Designing a nanobody against glutamine amidotransferase Rv2859c

The target is glutamine amidotransferase Rv2859c from Peptoniphilus, possibly just one domain of it.

Target sequence: MKPIIGISVNSLRDISQNDVGQIGVEGQDWQLIAADYIRAVERNGGIPILIPNIKTIEDMRTVLDKIDGLLLSGGHDVNPRTYNERNSGKAGKFDNLRDHEEIFMTEYALEKDIPFLGICRGLQILNVTLGGSIHQDLPSAGFPAHSMSNSLRNEPSHELKVLEDTPLFDIFKREEIWTNSYHHQGINELGKGLKKAALSEEGLVEAVYLDDKKFALAVQWHPEMMYDDKEMNMIFEKFIDACK

Starting nanobody, numbered sequentially along the chain: EVQLLESGGGLVQPGGSLRLSCAASGRTLSDYALGWFRQAPGKGREFVATIRPFAITTYYGDSVKGRFTISRDNSKNTAYLQMNSLRAEDTAVYYCAADEYFPDDFSDEDEWEYWGQGTQVTVSS

This is the structural model for those sequences.
Amino acid sequence: MKPIIGISVNSLRDISQNDVGQIGVEGQDWQLIAADYIRAVERNGGIPILIPNIKTIEDMRTVLDKIDGLLLSGGHDVNPRTYNERNSGKAGKFDNLRDHEEIFMTEYALEKDIPFLGICRGLQILNVTLGGSIHQDLPSAGFPAHSMSNSLRNEPSHELKVLEDTPLFDIFKREEIWTNSYHHQGINELGKGLKKAALSEEGLVEAVYLDDKKFALAVQWHPEMMYDDKEMNMIFEKFIDACK
Amino acid sequence: EVQLLESGGGLVQPGGSLRLSCAASGRTLSDYALGWFRQAPGKGREFVATIRPFAITTYYGDSVKGRFTISRDNSKNTAYLQMNSLRAEDTAVYYCAADEYFPDDFSDEDEWEYWGQGTQVTVSS
């Protein structure tokens, strides 16, 4: 039986019809996700289900009791209030409800040892859930830009160092990989228990994991967009295998 | 609906400690967001602390961070606020709050539906 993988979604408010392909009505709210996440789960042996923004804590818990694995998708910047910092003025848009829901989803998944994969924002949510912090704007913190549109979304644009003796090294079997990069924030202080799995050339943490769980891995890049890369798909394959 | 009853308030000297309790009845707290607010005389309610159901994530108001610790014991259907290094400015009625929805802004008192009657904390030499 294929495992059911719950995928978190974005909430977009007051959206122009032009921004959603002329469907709905002007100014309508939407909950949506890039199809890349759905396809990545499907092609790697999971059954994707979208987890909408569910306001009631009891109902969210009920949904989480019915999935075999949790995939936190990318999206808006995490509000600095969730890691006890003031807004620097450099962060992009926030989604406070999504922040609180995903922190709860993460807490629950870790407590119940539900396999967890976090992508981009999902890495940052995992980190802040465990008490870590985020560089609110990488250029302002002295890092190079990490939002790289130099290639197609499925093609790499920068190099990362994969650390030995980590789950990522078990997948890639080498210290140097190339990934896409579409983020202006990154991990500052690591949350409790998180271990580094990959670093950028300048030392920014690009992947983390927990070694006391069946599977808990998060990456700062977008492997779901790299649909034709066999090794990037192995990230999803390993995640889904842990859900069986 | 959940009903909340605070206890543990009292008179304490500056630098002292108190532990507040919030006992819930009617519903289990495991499906609720929990928070503590306080109200000094002549002022509005001020956010103090919040804790999520599984006790991993807590948030504190700036004026109490590092001195206060929120916790919950779901088996006893009770939330706690440990207050250390108390100051005169901490004198207030302390309220436990709960809500069945994820708060959009947990520091906004209007996001919380259920409230206890409050317990007085007085910090005085």
């Amino acid at each position: 039986m294929k495992p059911i993988i719950g995928i978190s979604v974005n909430s977009l408010r007051d959206i122009s019809q032009n921004d959603v392909g002329q469907i709905g009505v002007e100014g309508q709210d939407w909950q949506l996700i890039a199809a890349d996440y759905i396809r990545a789960v499907e092609r790697n042996g999971g059954i994707p289900i979208l987890i909408p923004n569910i306001k009631t804590i009891e109902d969210m818990r009920t949904v989480l009791d019915k999935i075999d694995g949790l995939l936190l998708s990318g999206g808006h910047d995490v509000n600095p209030r969730t890691y006890n910092e003031r807004n620097s003025g450099k962060a992009g848009k926030f989604d406070n409800l999504r922040d609180h829901e995903e922190i709860f989803m993460t807490e629950y998944a870790l407590e119940k040892d539900i396999p967890f994969l976090g992508i981009c924002r999902g890495l940052q949510i995992l980190n802040v859930t465990l008490g870590g912090s985020i560089h609110q704007d990488l250029p302002s913190a002295g890092f190079p830009a990490h939002s790289m549109s130099n290639s197609l979304r499925n093609e790499p644009s920068h190099e990362l160092k994969v650390l030995e003796d980590t789950p990522l090294f078990d997948i890639f079997k080498r210290e140097e990989i190339w990934t896409n990069s579409y983020h202006h924030q990154g991990i500052n202080e690591l949350g409790k228990g998180l271990k580094k799995a990959a670093l950028s050339e300048e030392g920014l943490v690009e992947a983390v994991y927990l070694d006391d769980k069946k599977f808990a891995l998060a990456v700062q890049w977008h492997p779901e967009m790299m649909y034709d890369d066999k090794e990037m798909n192995m990230i999803f394959e390993k995640f889904i295998d842990a859900c069986k | 609906e959940v009903q909340l009853l605070e206890s543990g308030g009292g008179l304490v000297q500056p630098g002292g400690s108190l532990r507040l309790s919030c006992a819930a009845s009617g519903r289990t707290l495991s499906d609720y967001a929990l928070g503590w607010f306080r109200q000094a005389p002549g002022k509005g309610r001020e956010f103090v602390a919040t804790i999520r159901p599984f006790a991993i994530t807590t948030y504190y108001g700036d004026s109490v961070k590092g001195r206060f610790t929120i916790s919950r014991d779901n088996s006893k259907n009770t939330a706690y606020l440990q207050m250390n290094s108390l100051r005169a400015e901490d004198t207030a009625v302390y309220y436990c709050a709960a809500d069945e929805y994820f708060p959009d802004d947990f520091s906004d008192e209007d996001e919380w539906e259920y409230w206890g009657q409050g317990t007085q904390v007085t910090v005085s030499s």

All structures and binding effects here come from computation rather than measurement.

1. The first variant combines I56S and F102L. The binder's Ile56, in CDR2, rests against target Glu107. Its Phe102, in CDR3, forms a backbone hydrogen bond with target Lys55 and nestles among Lys55, Thr56, Ile57, Met60, His100, Glu101 and Phe104. For this variant, the predicted strength of binding shrinks sharply, and no reliable pose emerges. Both side chains get smaller and probably give up packing, but their effects cannot be separated.

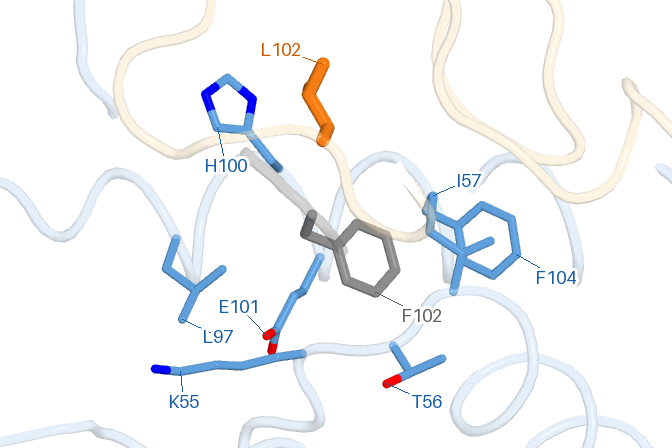
F102L laid onto the earlier pose near target Lys55, Ile57, His100 and Phe104, with the old side chain gray, the new one orange and target residues blue. Throughout, dashed lines are the polar contacts of just the one model drawn; the description keeps to bonds found in a majority of the models.

2. Next come S30R and T57L. The binder's Ser30, in CDR1, has no steady partner, while its Thr57, in CDR2, hydrogen-bonds to target Glu107 and the Thr129 backbone. The predicted hold on the target is tighter, and this becomes the running best. Leu57 trades those bonds for packing against target Ile103. Arg30 lies against target Arg61, despite the positive charge of that residue and nearby Lys112. Hydrophobic contact at Ile103 is a plausible source of the gain, though neither substitution is tested alone.

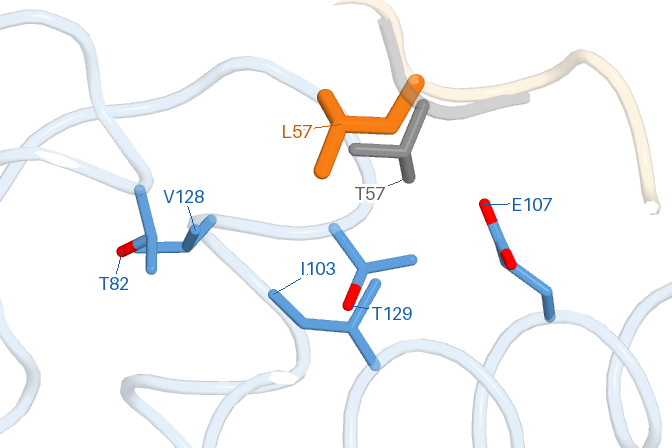
T57L beside target Ile103, Glu107 and Thr129.

3. Y32L and Y101E replace two binder tyrosines: Tyr32 only grazes target Ile57, and Tyr101 lies along target Lys55 and Thr56. Following these substitutions, the complex shows essentially unchanged predicted binding, so the running best stays. Leu32 remains marginal, and Glu101 keeps the Lys55 contact but loses Thr56. Neither ring appears essential.

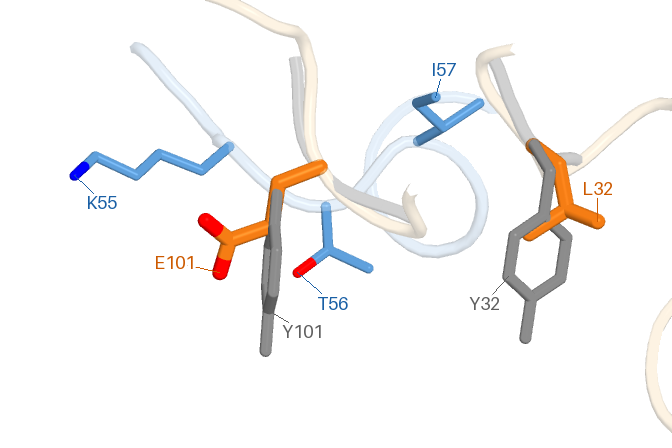
Y101E and Y32L near target Lys55, Thr56 and Ile57.

4. F102L is now paired with D104N. The binder's Phe102 fills the pocket around target Ile57, Met60 and Phe104, whereas its Asp104 only brushes target Asn96, Leu97 and His100. Compared with the running best, the pair produces looser predicted binding and is dropped. Leu102 keeps the backbone bond but no longer packs against target Lys55, Thr56, Met60 or Phe104. Asn104 gains a hydrogen bond to the target's Leu97 backbone. An underfilled pocket is the likelier explanation, though both changes could contribute.

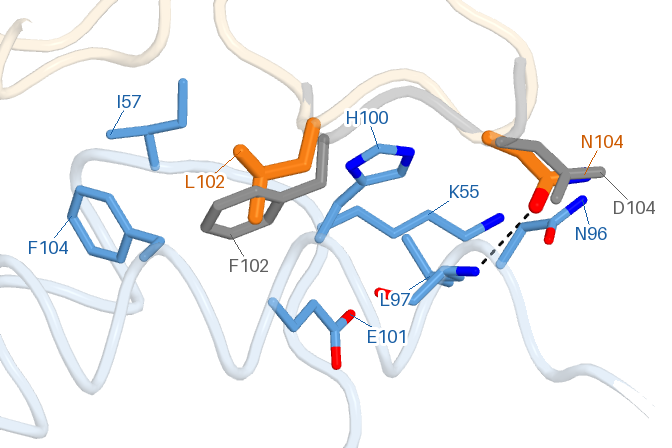
F102L and D104N among target Lys55, Ile57, Leu97, His100 and Phe104.

5. D31E and Y59W enlarge two binder residues. Asp31, in CDR1, forms a salt bridge with target Arg61 while pressed against the like-charged Glu58, and Tyr59, in CDR2, touches target Thr82. The computed strength of binding shrinks greatly, with no dependable pose, and the variant is discarded. A longer acid could upset the balance between Arg61 and Glu58, or tryptophan could crowd Thr82.

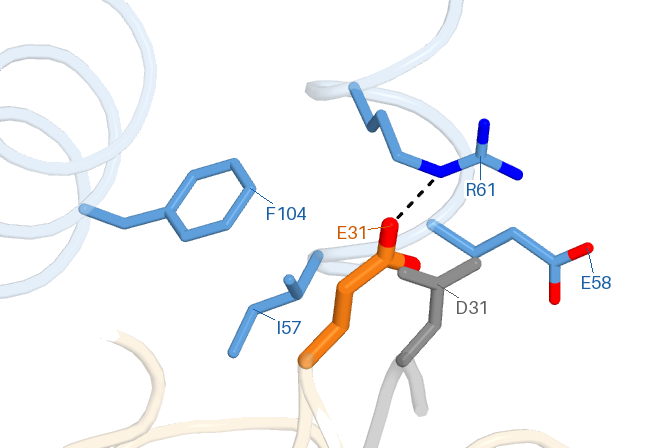
D31E near target Ile57, Glu58 and Arg61.

6. F102L and F106L turn two CDR3 rings into leucines. The binder's Phe102 occupies its pocket, and Phe106 lies against target Arg81 and His100. The predicted hold is far looser, with no trustworthy placement, so neither is kept. Both rings touch target His100, and replacing them together may remove too much flat packing surface.

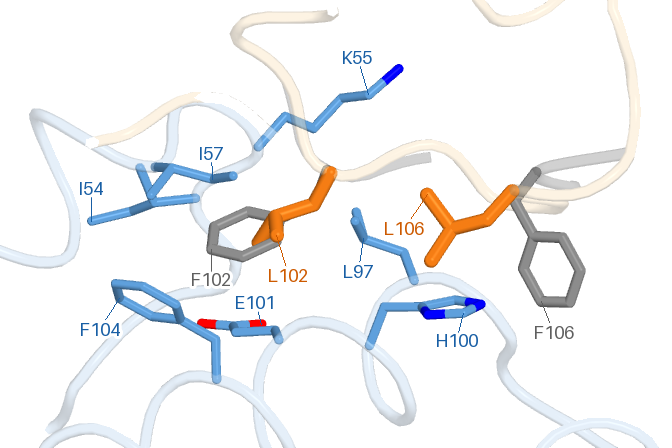
F102L and F106L with target Lys55, Ile57, Leu97, His100 and Phe104.

7. L57S and S107W alter the binder's Leu57, which contacts target Ile103, and its Ser107, which hydrogen-bonds to target Arg81. Following these changes, the modelled complex shows severely impaired binding and no settled pose, and the running best stands. Serine would give up the hydrophobic contact, while tryptophan puts bulk in place of a small hydroxyl partner for Arg81. Either could be responsible.

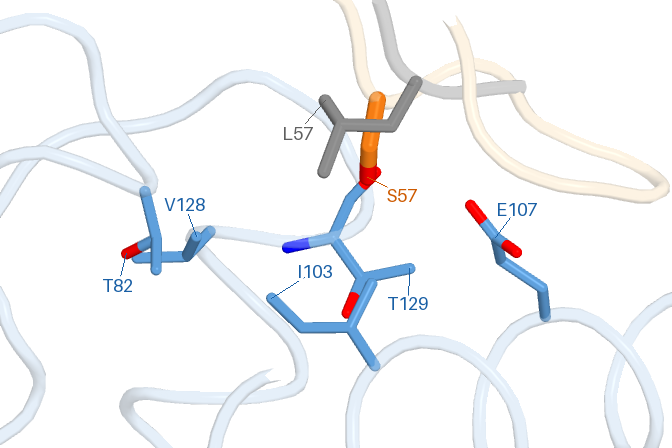
L57S near target Ile103, Glu107 and Thr129.

8. Y101E is tried alone, removing the binder ring that lies along target Lys55 and Thr56. Compared with the running best, it produces equivalent predicted binding and is not adopted here. Glu101 again touches only Lys55. Although the charges are complementary, no salt bridge appears, and the position seems simply tolerant of this exchange.

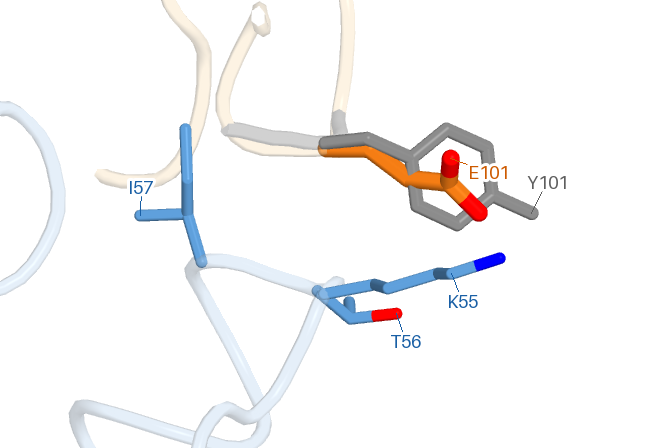
Y101E beside target Lys55, Thr56 and Ile57.

9. I56N and F102Y add polarity where the binder's Ile56 meets target Glu107 and its Phe102 enters the pocket. The expected strength of binding shrinks drastically, no credible pose is found, and both are set aside. Tyrosine's hydroxyl may lack room or a partner in the pocket, but the loss of Ile56 could matter as much.

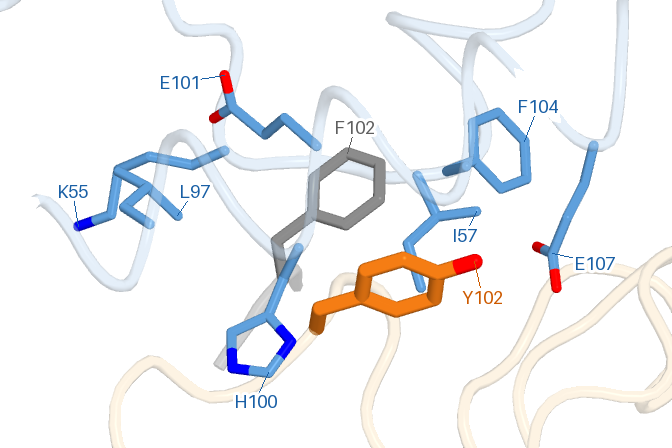
F102Y laid onto the earlier pose among target Lys55, Ile57, His100 and Phe104.

10. P53D changes the CDR2 proline that sits against target Ile57 and Phe104. The predicted hold is looser, so the proline stays. Asp53 gains a salt bridge with target Arg61 and still touches Phe104, but it loses Ile57, and the binder's Asp31 stops packing against Arg61. The new ion pair apparently does not repay placing a charge on a hydrophobic patch and giving up proline's rigidity.

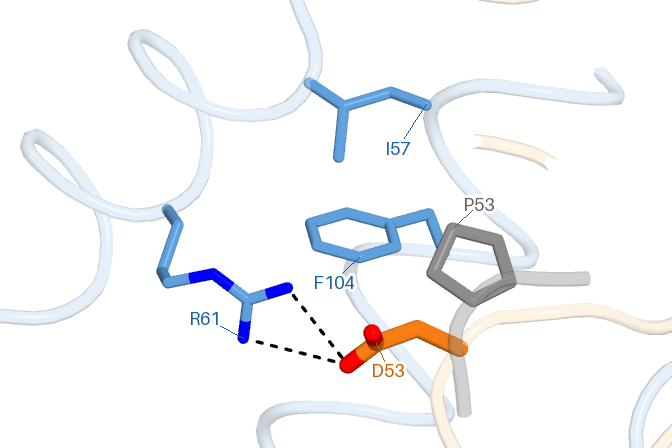
P53D with target Ile57, Arg61 and Phe104.

11. R52E and I56L both fall in CDR2, where the binder's Arg52 hydrogen-bonds to the backbone of target His100 and its Ile56 touches target Glu107. Following the pair, the complex shows greatly impaired predicted binding, with no reliable pose, and neither is retained. Glutamate cannot donate that hydrogen bond and may be repelled by Glu107, although the altered branching at position 56 cannot be excluded.

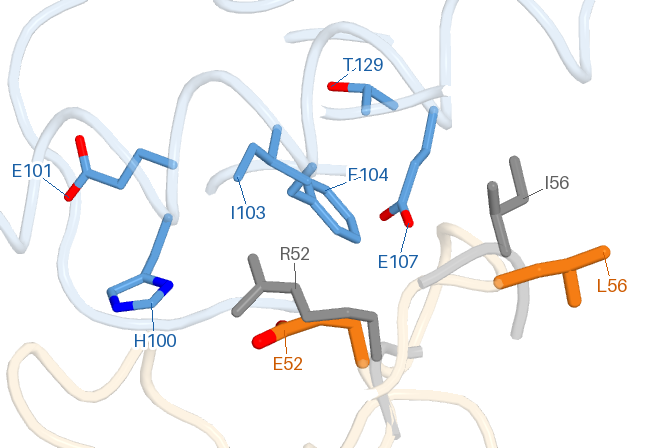
R52E and I56L laid onto the earlier pose near target His100, Ile103 and Glu107.

12. Y59S and D105Q replace the binder's Tyr59, which rests on target Thr82, and its Asp105, which forms a salt bridge with target Arg81. Compared with the running best, they produce much looser computed binding and no convincing pose, and are dropped. Losing both the ring and the ion pair plausibly releases this edge of the interface, but their shares are unknown.

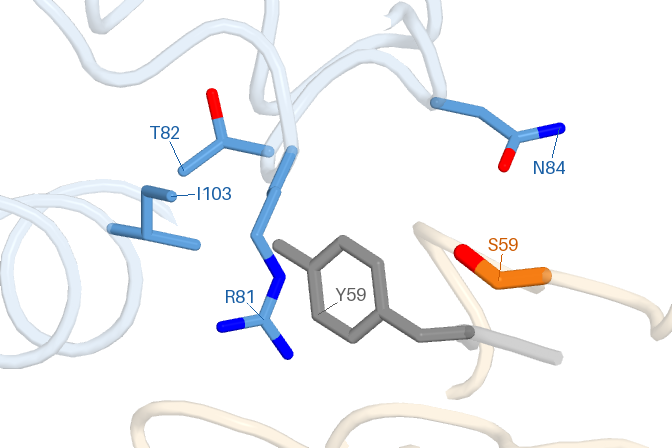
Y59S near target Arg81, Thr82 and Asn84.

13. Y101E returns with P103L. The binder's Tyr101 contacts target Lys55 and Thr56, and its Pro103 lies against target His100. The predicted strength of binding grows, making this the running best. Glu101 keeps Lys55, Leu103 only skims target Leu97 and His100, and the binder's Asp31 gains contact with target Ile57. Since Y101E alone is neutral, the gain probably comes from P103L or from the combination. The leucine's contacts hardly explain it, though removing proline might let CDR3 settle differently.

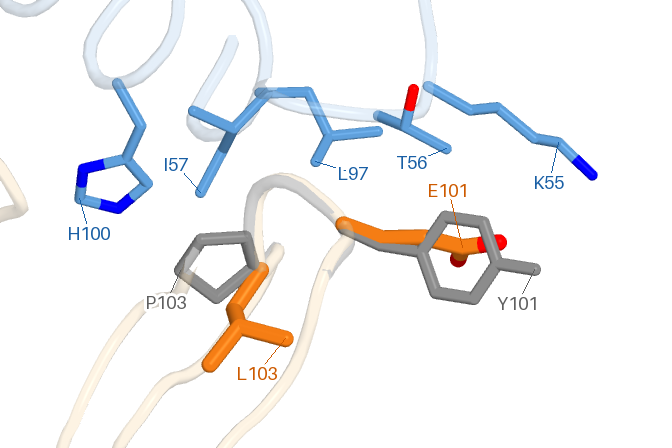
Y101E and P103L with target Lys55, Thr56, Leu97 and His100.

14. A33V and D104V introduce two valines. The binder's Ala33 scarcely reaches target Ile57, while its Asp104 now hydrogen-bonds to target Asn96 and touches Leu97. The predicted hold is neither tighter nor looser, and the running best is unchanged. Val33 stays peripheral, and Val104 packs against Asn96 and Leu97, perhaps offsetting the lost hydrogen bond.

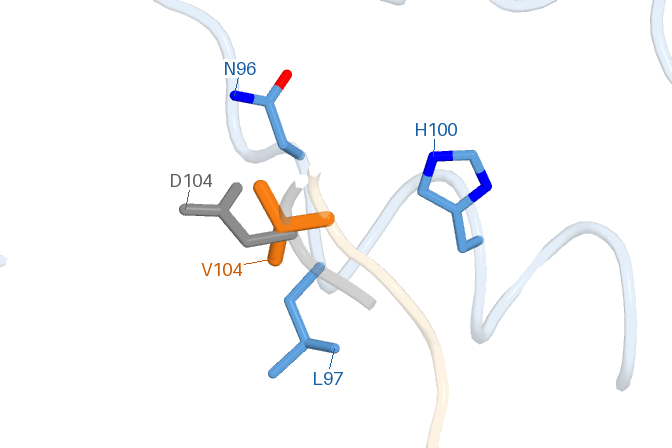
D104V near target Asn96, Leu97 and His100.

15. F102T, on its own, puts a small polar residue in place of the binder ring lodged against target Ile57, Met60 and Phe104. Following F102T, the complex shows severely impaired predicted binding, and phenylalanine is retained. Thr102 preserves the backbone bond to target Lys55 and touches Leu97, His100 and Glu101, but loses Ile57, Met60 and Phe104. The side chain itself therefore matters, most likely because it fills the hydrophobic part of the pocket.

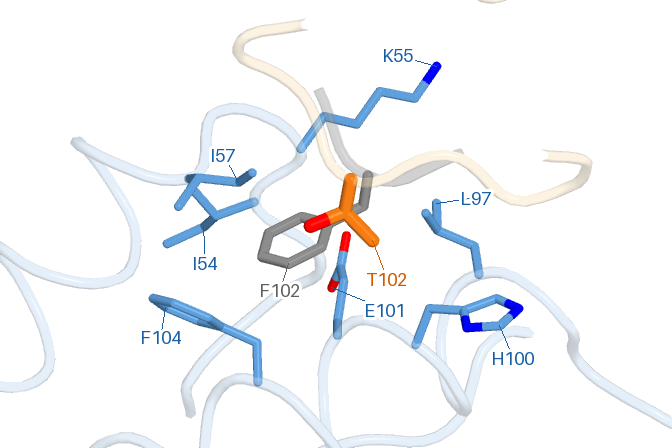
F102T among target Lys55, Ile57, Leu97, His100 and Phe104.

16. A33I enlarges the CDR1 alanine that just brushes target Ile57. Compared with the running best, it produces tighter predicted binding and is carried forward. Ile33 still only grazes Ile57, and the binder's Phe102 loses its contact with target Thr56, so the contacts do not explain the gain. Isoleucine might support the neighboring loops, but valine gives no comparable benefit when paired with D104V.

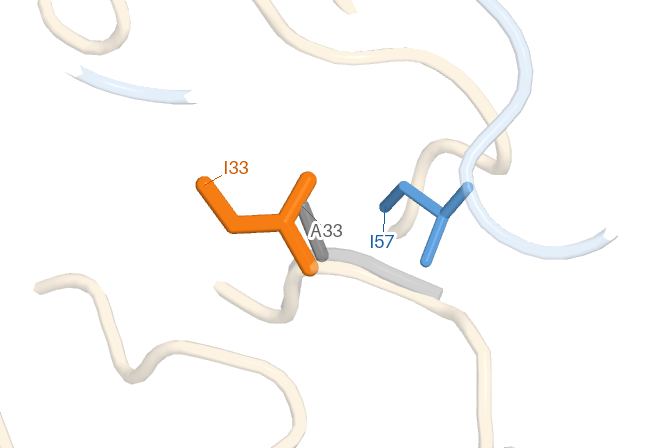
A33I beside target Ile57.

17. R52N shortens the binder's Arg52, which now bonds to the target's His100 backbone, touches Ile103 and forms a salt bridge with Glu107. The predicted strength of binding persists at about the same level, so arginine stays. Asn52 hydrogen-bonds to and packs against Glu107, and the backbone of binder Leu103 picks up a bond to target His100. A neutral donor seems sufficient here.

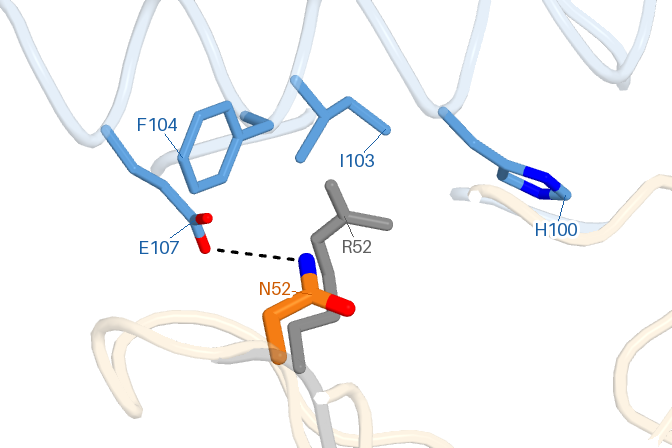
R52N near target His100, Ile103 and Glu107.

The overall best is variant 16, carrying S30R, A33I, T57L, Y101E and P103L. It is predicted to bind far better than the start, with moderate confidence in the modelled interface.

Final sequence: EVQLLESGGGLVQPGGSLRLSCAASGRTLRDYILGWFRQAPGKGREFVATIRPFAILTYYGDSVKGRFTISRDNSKNTAYLQMNSLRAEDTAVYYCAADEEFLDDFSDEDEWEYWGQGTQVTVSS

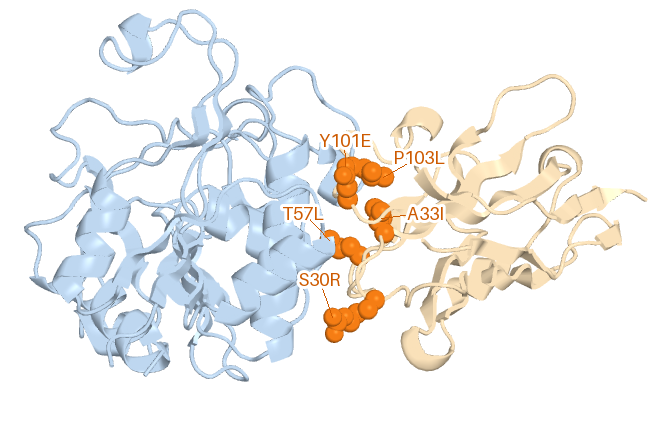
The final complex, with the target pale blue, the binder pale orange and side chains that differ from the start as orange spheres.

The predictions favor, above all, phenylalanine at binder position 102, filling the pocket formed by target Ile57, Met60, His100, Glu101 and Phe104. Backbone bonds from binder positions 100 and 102 to target Ile57 and Lys55 hold the loop alongside. Threonine at 102 is costly, and every variant with leucine or tyrosine there also fares worse, though each carries a second change. CDR2 supplies further nonpolar packing: binder Pro53 on target Ile57 and Phe104, Phe54 on Phe104 and Tyr108, Ile56 on Glu107, and Leu57 on Ile103.

Around this core, the favored designs meet target Arg61 with binder Asp31, Thr82 with Tyr59, and Arg81 with Asp105, Phe106 and Ser107, although these are only tested in paired substitutions. Binder position 52 suits a hydrogen-bond donor facing target Glu107, either arginine or asparagine. Positions 32, 101 and 104 appear more forgiving. Isoleucine at 33 and leucine at 103 are favored despite little direct contact, and Arg30 comes along with Leu57 without a separate test. The predictions argue against shrinking the pocket ring, trading hydrophobic packing for a salt bridge at 53 and, less certainly, placing an acid at 52.